The target is a lysine-2,3-aminomutase C-terminal domain-containing protein from Spirochaetia, possibly just one domain of it.

Target sequence: MLKKHKSAPIYLFTQFNHPREITKESTAAIACFVDAGIPAMNQTVLLKGINDSVDTLVQLMQQLVSIRVKPYYLFQGDLVGGTSHFRVPLERGLELEQALRQQLSGLAMPVYAVDLPEGGGKVPLGRTYLEGRDESGAWIFRTADGDKRTYVDP

The binder is a nanobody, numbered sequentially along its chain rather than by an antibody scheme.

Starting sequence: EVQLVESGGGLVQPGGSLRLSCAASGRTFSKRGMAWFRQAPGQEREFVAGISSNGRNTLYADSVRGRFTNSRDNSKNTLYLQMNSLRAEDTAVYYCAALPAGIFMVSPPQPGYVYWGQGTLVTVSS

This is the structural model for those sequences.
Amino acid sequence: MLKKHKSAPIYLFTQFNHPREITKESTAAIACFVDAGIPAMNQTVLLKGINDSVDTLVQLMQQLVSIRVKPYYLFQGDLVGGTSHFRVPLERGLELEQALRQQLSGLAMPVYAVDLPEGGGKVPLGRTYLEGRDESGAWIFRTADGDKRTYVDP
Amino acid sequence: EVQLVESGGGLVQPGGSLRLSCAASGRTFSKRGMAWFRQAPGQEREFVAGISSNGRNTLYADSVRGRFTNSRDNSKNTLYLQMNSLRAEDTAVYYCAALPAGIFMVSPPQPGYVYWGQGTLVTVSS
Repeated sequence: MLKKHKSAPIYLFTQFNHPREITKESTAAIACFVDAGIPAMNQTVLLKGINDSVDTLVQLMQQLVSIRVKPYYLFQGDLVGGTSHFRVPLERGLELEQALRQQLSGLAMPVYAVDLPEGGGKVPLGRTYLEGRDESGAWIFRTADGDKRTYVDP
Repeated sequence: EVQLVESGGGLVQPGGSLRLSCAASGRTFSKRGMAWFRQAPGQEREFVAGISSNGRNTLYADSVRGRFTNSRDNSKNTLYLQMNSLRAEDTAVYYCAALPAGIFMVSPPQPGYVYWGQGTLVTVSS
């Protein structure tokens, strides 16, 4: 290699929305980049009628990991643009996120997020597990199963 | 299957400008990261410029940064390279290349690019 990149790390980004999109061609190309030391990250857009089931998303995330692609974002559909008929209701997206977290390893779990319009940025979505503090100052958590746990700061 | 056809090459004086185009076939252009490579006589093919599938992110080889601008028009399935302030060392055959569908951010390693055009010659000479 006669040339180097020097200022910022280089990442390969993919957008696979369904397991069917992962092909032998794309798998081979990804292997070339990863073997050359370029990490690969995937984003998925949540799409009604295409990938809005737990089974489909689990299969997708597991296949990504198997070809050395880190699931990065799972995006709730944009509030802007002409994709409204593919938008999944936010409440359903939150249910999917919770189900994925129960079934996937941390490596395979994407960040569920929405990209807010007009420069609002990418905002993580998900159930909050931190509920506040008790009278003693200990943090109160509620687990995915609804159980309380406390965490005492040092 | 994707076919890529470059055009716009030619003879130009040092300091001059040239705009290359790459026409792509098929319905998946908007899902593919695209790049320009070049090959001078006796040299290995080298990465010149890359652009993400939506056109928002670009990557340039150091030798062309600030002089070349990579862009795309997904409604026309066309990739562009605007080359300004051309130098003798920019003389090469320029190739358009495409990543597989679903890979949208570009990277320099050649083996990951799966479709290539036949090339267009750019000669920078007095």

The site spans a target strand and adjoining loops around I10 to Q15, a helix running from E25 to A36, and nearby I38. The nanobody meets it mainly with CDR3. All structures and binding effects here come from computation, not measurement. Each mutant is built on and compared with the reference, the best design so far.

## Position 112

Q: Binder G112 only grazes target A29, C32 and F33. Were the binder to carry G112→W, how would it fare?

A: Likely far worse than the reference. No reliable bound structure emerges, perhaps because tryptophan finds no room beside the helix.

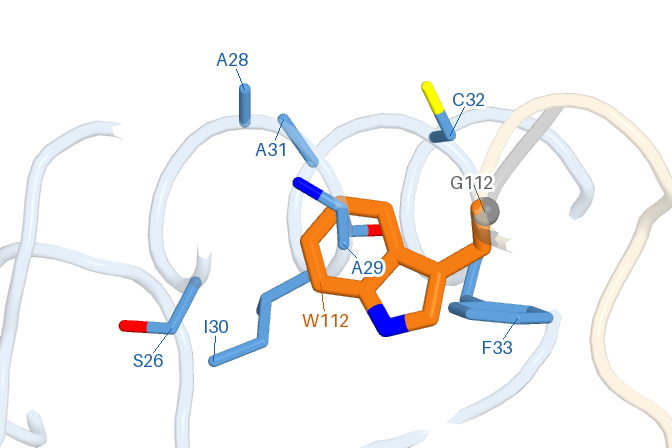
G112→W overlaid on the reference pose near target A29, C32 and F33, with the old side chain gray, the new one orange and target residues blue. Here and below, any dashes link polar atoms that lie close in one sampled model; the description keeps to bonds found in a majority of the models.

## Positions 102 and 103

Q: Binder G102 makes a backbone hydrogen bond with target Q15, and I103 rests against target L12 and I30. Is G102→D + I103→L neutral for binding?

A: No, it is predicted to be highly detrimental, and the docking becomes uncertain. The added charge or the altered branching could be responsible.

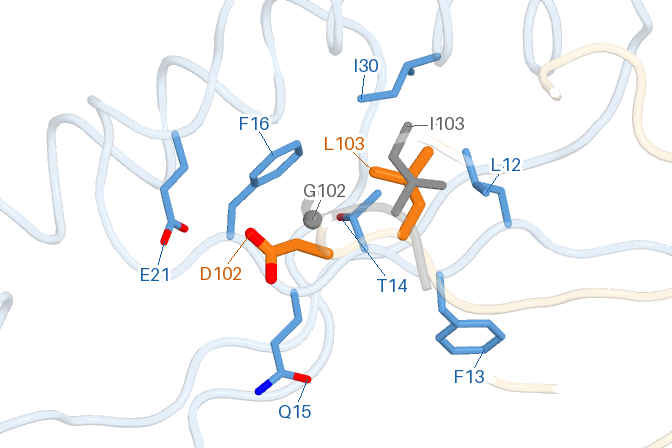
G102→D + I103→L with target L12, Q15 and I30.

## Position 100

Q: Binder P100 sits against E25, S26 and A29 of the target helix. Where does P100→W land relative to the reference?

A: Far below it in predicted binding, with no dependable pose. Proline's compact ring may both fit the helix and brace CDR3.

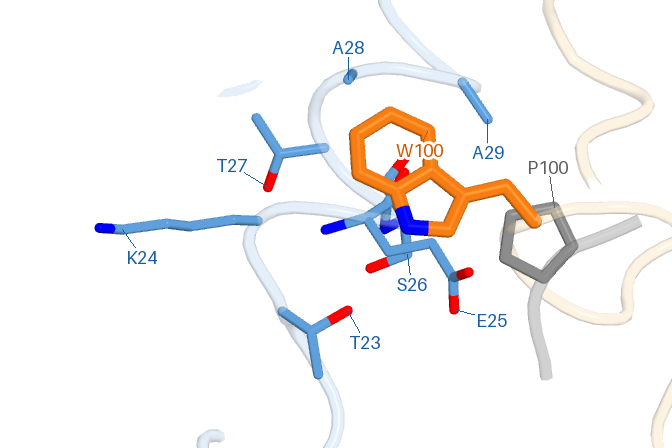
P100→W overlaid on the reference pose near target E25, S26 and A29.

## Position 105

Q: Binder M105 leans on target F13. Would dropping M105→T from the panel mean missing a better binder?

A: Yes, it is predicted to bind better. Threonine keeps that contact and adds a hydrogen bond to the F13 backbone. Its short hydroxyl-bearing side chain probably suits the strand's polar edge. This mutant becomes the reference.

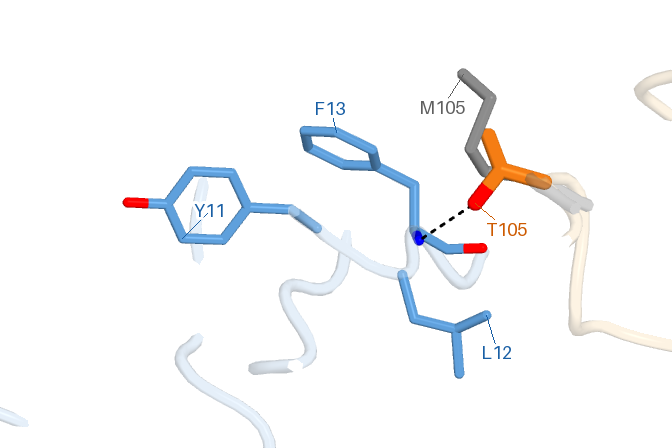
M105→T with target Y11, L12 and F13.

## Position 59

Q: Binder L59, in CDR2, has no consistent target contact. How would the binder fare with L59→W?

A: Likely much worse than the reference. The complex cannot be modelled with confidence, which the old contacts do not explain.

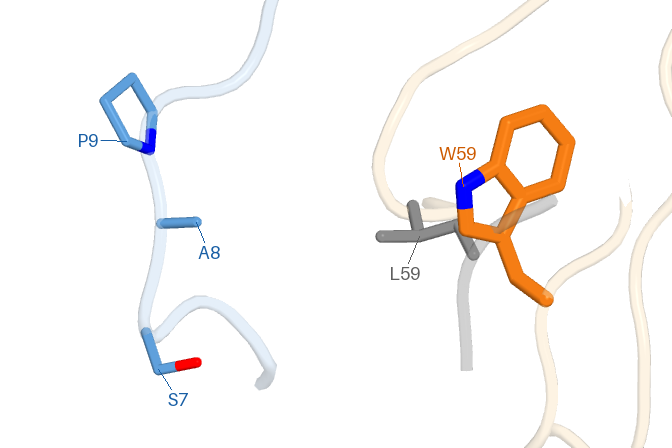
L59→W with target S7, A8 and P9.

## Position 113

Q: Binder Y113 just brushes target F33. Is Y113→I a neutral change?

A: No, predicted binding suffers badly and no trustworthy pose remains. With so little direct contact, the tyrosine may instead be supporting CDR3's shape.

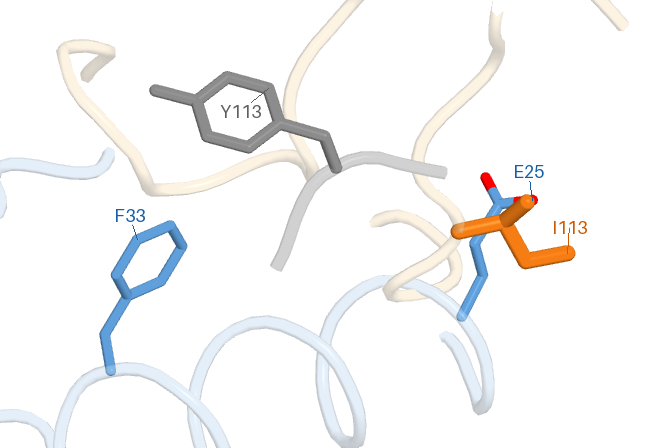
Y113→I overlaid on the reference pose near target E25 and F33.

## Positions 111 and 114

Q: Binder P111 touches target C32, and V114 touches target E25. Where does P111→E + V114→A land?

A: Above the reference in predicted binding. Both new residues keep the same partners, so the contacts do not explain the gain, and neither mutation can take the credit alone. The pair joins T105 in the reference.

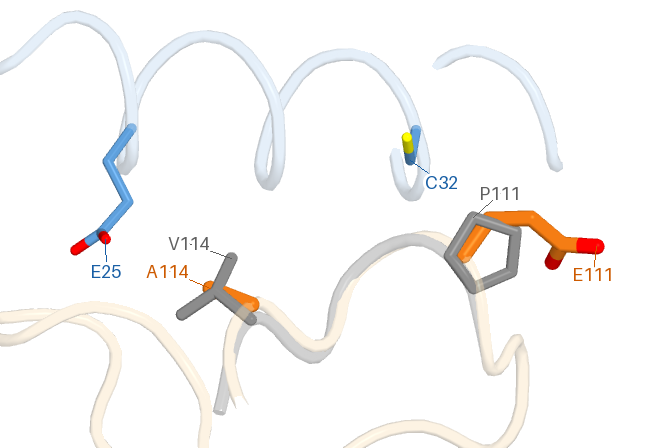
P111→E + V114→A with target E25 and C32.

## Position 115

Q: Binder Y115 lies against target E25 and hydrogen-bonds to it. If we skip Y115→G, do we miss a better binder?

A: No, binding is expected to decline. Glycine makes no lasting target contact, and its backbone freedom may loosen the end of CDR3.

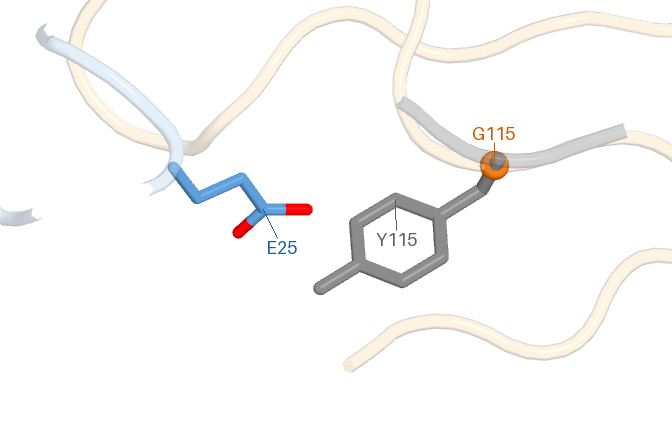
Y115→G with target E25.

## Position 109

Q: Binder P109 nestles against target F33 and I38. How would a binder carrying P109→A compare?

A: Likely far worse than the reference. Alanine only skims F33. Binder E44 gains a salt bridge to target K4, but T105 loses a hydrogen bond to the target's Y11 backbone, A114 leaves E25, and Y115 loses its bond to E25. These scattered changes suggest that proline holds the loop in place as well as covering a hydrophobic patch.

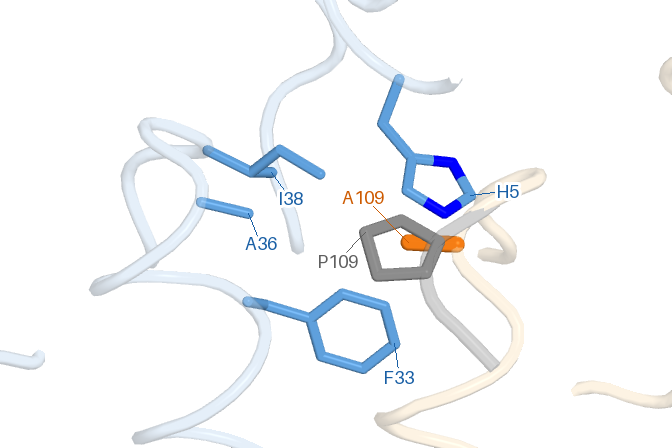
P109→A with target F33, A36 and I38.

## Positions 32 and 100

Q: Binder R32, in CDR1, scarcely reaches target E25, while P100 contacts E25, S26 and A29. Is R32→K + P100→N neutral?

A: No, it is computed to be very harmful, leaving no convincing pose. Losing proline is a plausible cause, given P100→W, but the lysine may contribute.

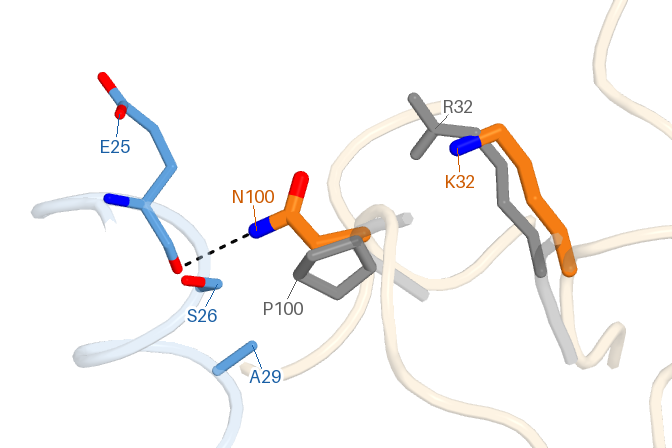
R32→K + P100→N with target E25, S26 and A29.

## Positions 107 and 115

Q: Binder S107 touches target F33, and Y115 hydrogen-bonds to target E25. Where does S107→T + Y115→H land?

A: Below the reference, by prediction. Threonine contacts target I10 and I38 as well as F33, histidine keeps the E25 bond, and binder R32 gains a salt bridge to E25. The added contacts leave the decline unexplained, and either mutation could cause it.

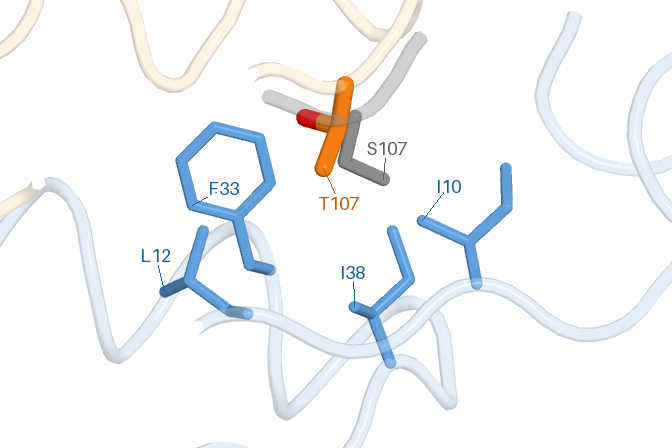
S107→T with target I10, L12, F33 and I38.

## Position 104

Q: Binder F104 pairs its backbone with target F13 and lies across F13, T14, Q15 and Q43. Would leaving out F104→I cost us a better binder?

A: Yes, predicted binding improves. Isoleucine gives up Q43 but keeps the rest, while neighboring I103 trades target T14 for I30. Beta-branched residues favor an extended backbone, which may steady the strand pairing. I104 is carried into the reference.

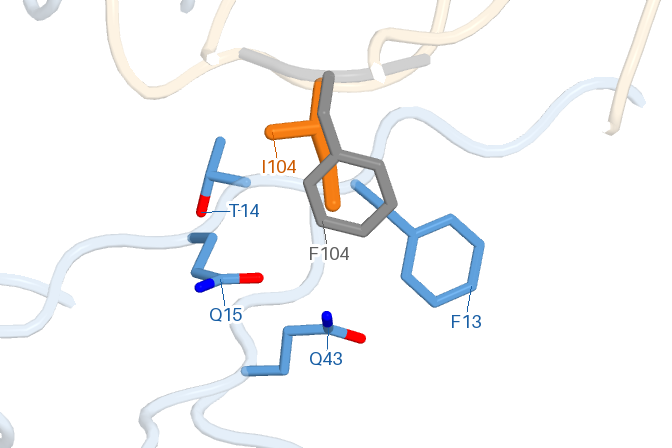
F104→I with target F13, T14, Q15 and Q43.

## Positions 106 and 112

Q: Binder V106 lightly touches target I10 and L12, as G112 does A29, C32 and F33. How would V106→I + G112→V fare?

A: Likely far worse than the reference, with no credible docking. Together with G112→W, this suggests that position 112 needs glycine's size or flexibility, though I106 may share the blame.

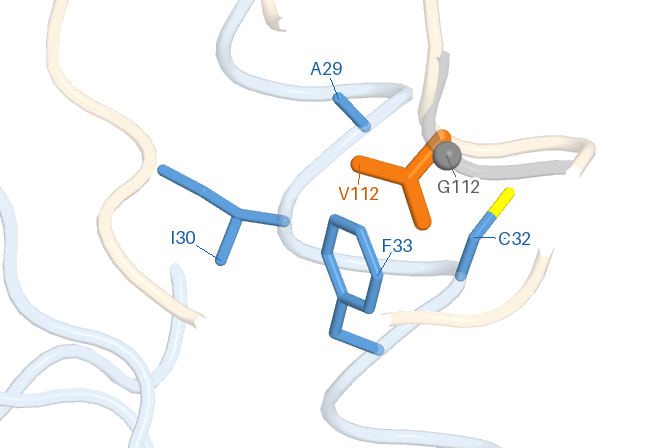
G112→V overlaid on the reference pose near target A29, I30, C32 and F33.

## Position 115 again

Q: Binder Y115 still rests on target E25 and hydrogen-bonds to it. Is Y115→N neutral?

A: Yes, roughly neutral in the prediction, and the reference keeps tyrosine. Asparagine hardly touches E25, so that bond appears dispensable. Glycine's earlier penalty may therefore reflect flexibility more than lost contact.

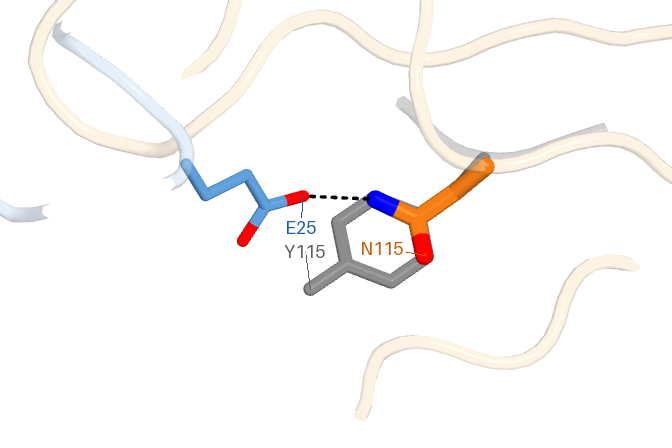
Y115→N with target E25.

## Positions 102 and 105

Q: Binder G102 shares a backbone hydrogen bond with target Q15. T105 touches target F13 and bonds to its backbone through both main chain and side chain. Where does G102→N + T105→L land?

A: Below the reference in computed binding. Asparagine keeps the Q15 bond, adds another and reaches target F16 and E21, while binder I103 regains T14. Leucine keeps the F13 packing and backbone pairing but cannot make the side-chain bond. That loss fits the earlier gain from M105→T, although replacing glycine may also hurt.

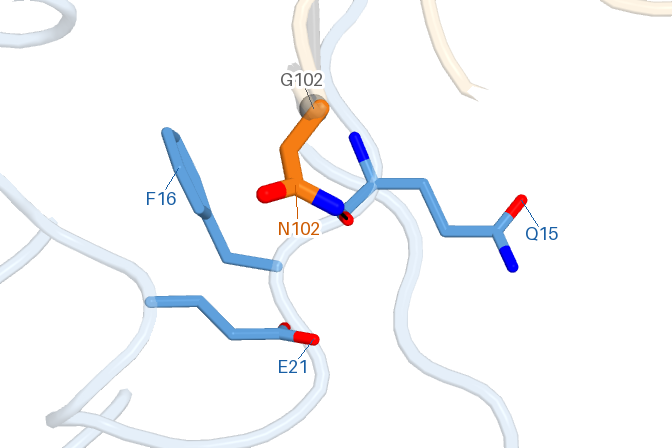
G102→N with target Q15, F16 and E21.

## What the target asks of a binder

The best design carries M105→T + P111→E + V114→A + F104→I. It is predicted to bind far better than the start, with a confidently modelled interface.

Final sequence: EVQLVESGGGLVQPGGSLRLSCAASGRTFSKRGMAWFRQAPGQEREFVAGISSNGRNTLYADSVRGRFTNSRDNSKNTLYLQMNSLRAEDTAVYYCAALPAGIITVSPPQEGYAYWGQGTLVTVSS

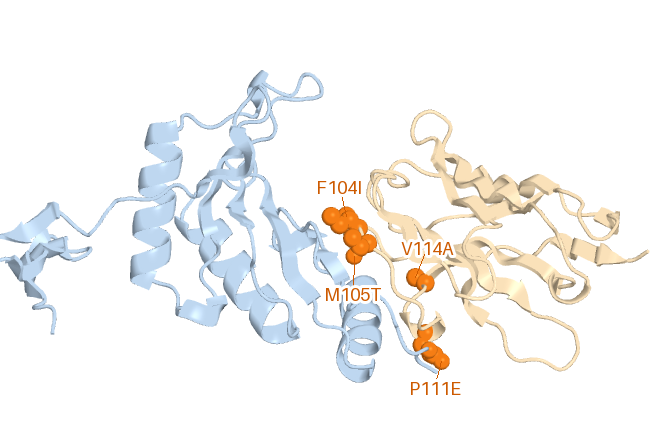
The final complex, with the target pale blue, the binder pale orange and the changed side chains as orange spheres.

The predictions favor a CDR3 that pairs with the target strand while covering the helix. Binder positions 102, 104 and 105 bond to the backbone of target Q15 and F13. Isoleucine is preferred to phenylalanine at 104, and hydroxyl-bearing threonine to methionine at 105, while hydrophobic I103 covers target L12 and I30.

On the helix side, the predictions favor compact, rigid prolines at binder 100 and 109 and glycine at 112. Binder L99, S107, P109 and Y113 gather around target F33. E111 and A114 are favored as a pair, and 115 accepts tyrosine or asparagine.

They disfavor tryptophan at 59, isoleucine at 113, glycine at 115, and every tested mutant that replaces P100, P109, G102 or G112, though G102 is never changed alone. Extra contacts by themselves do not guarantee better predicted binding.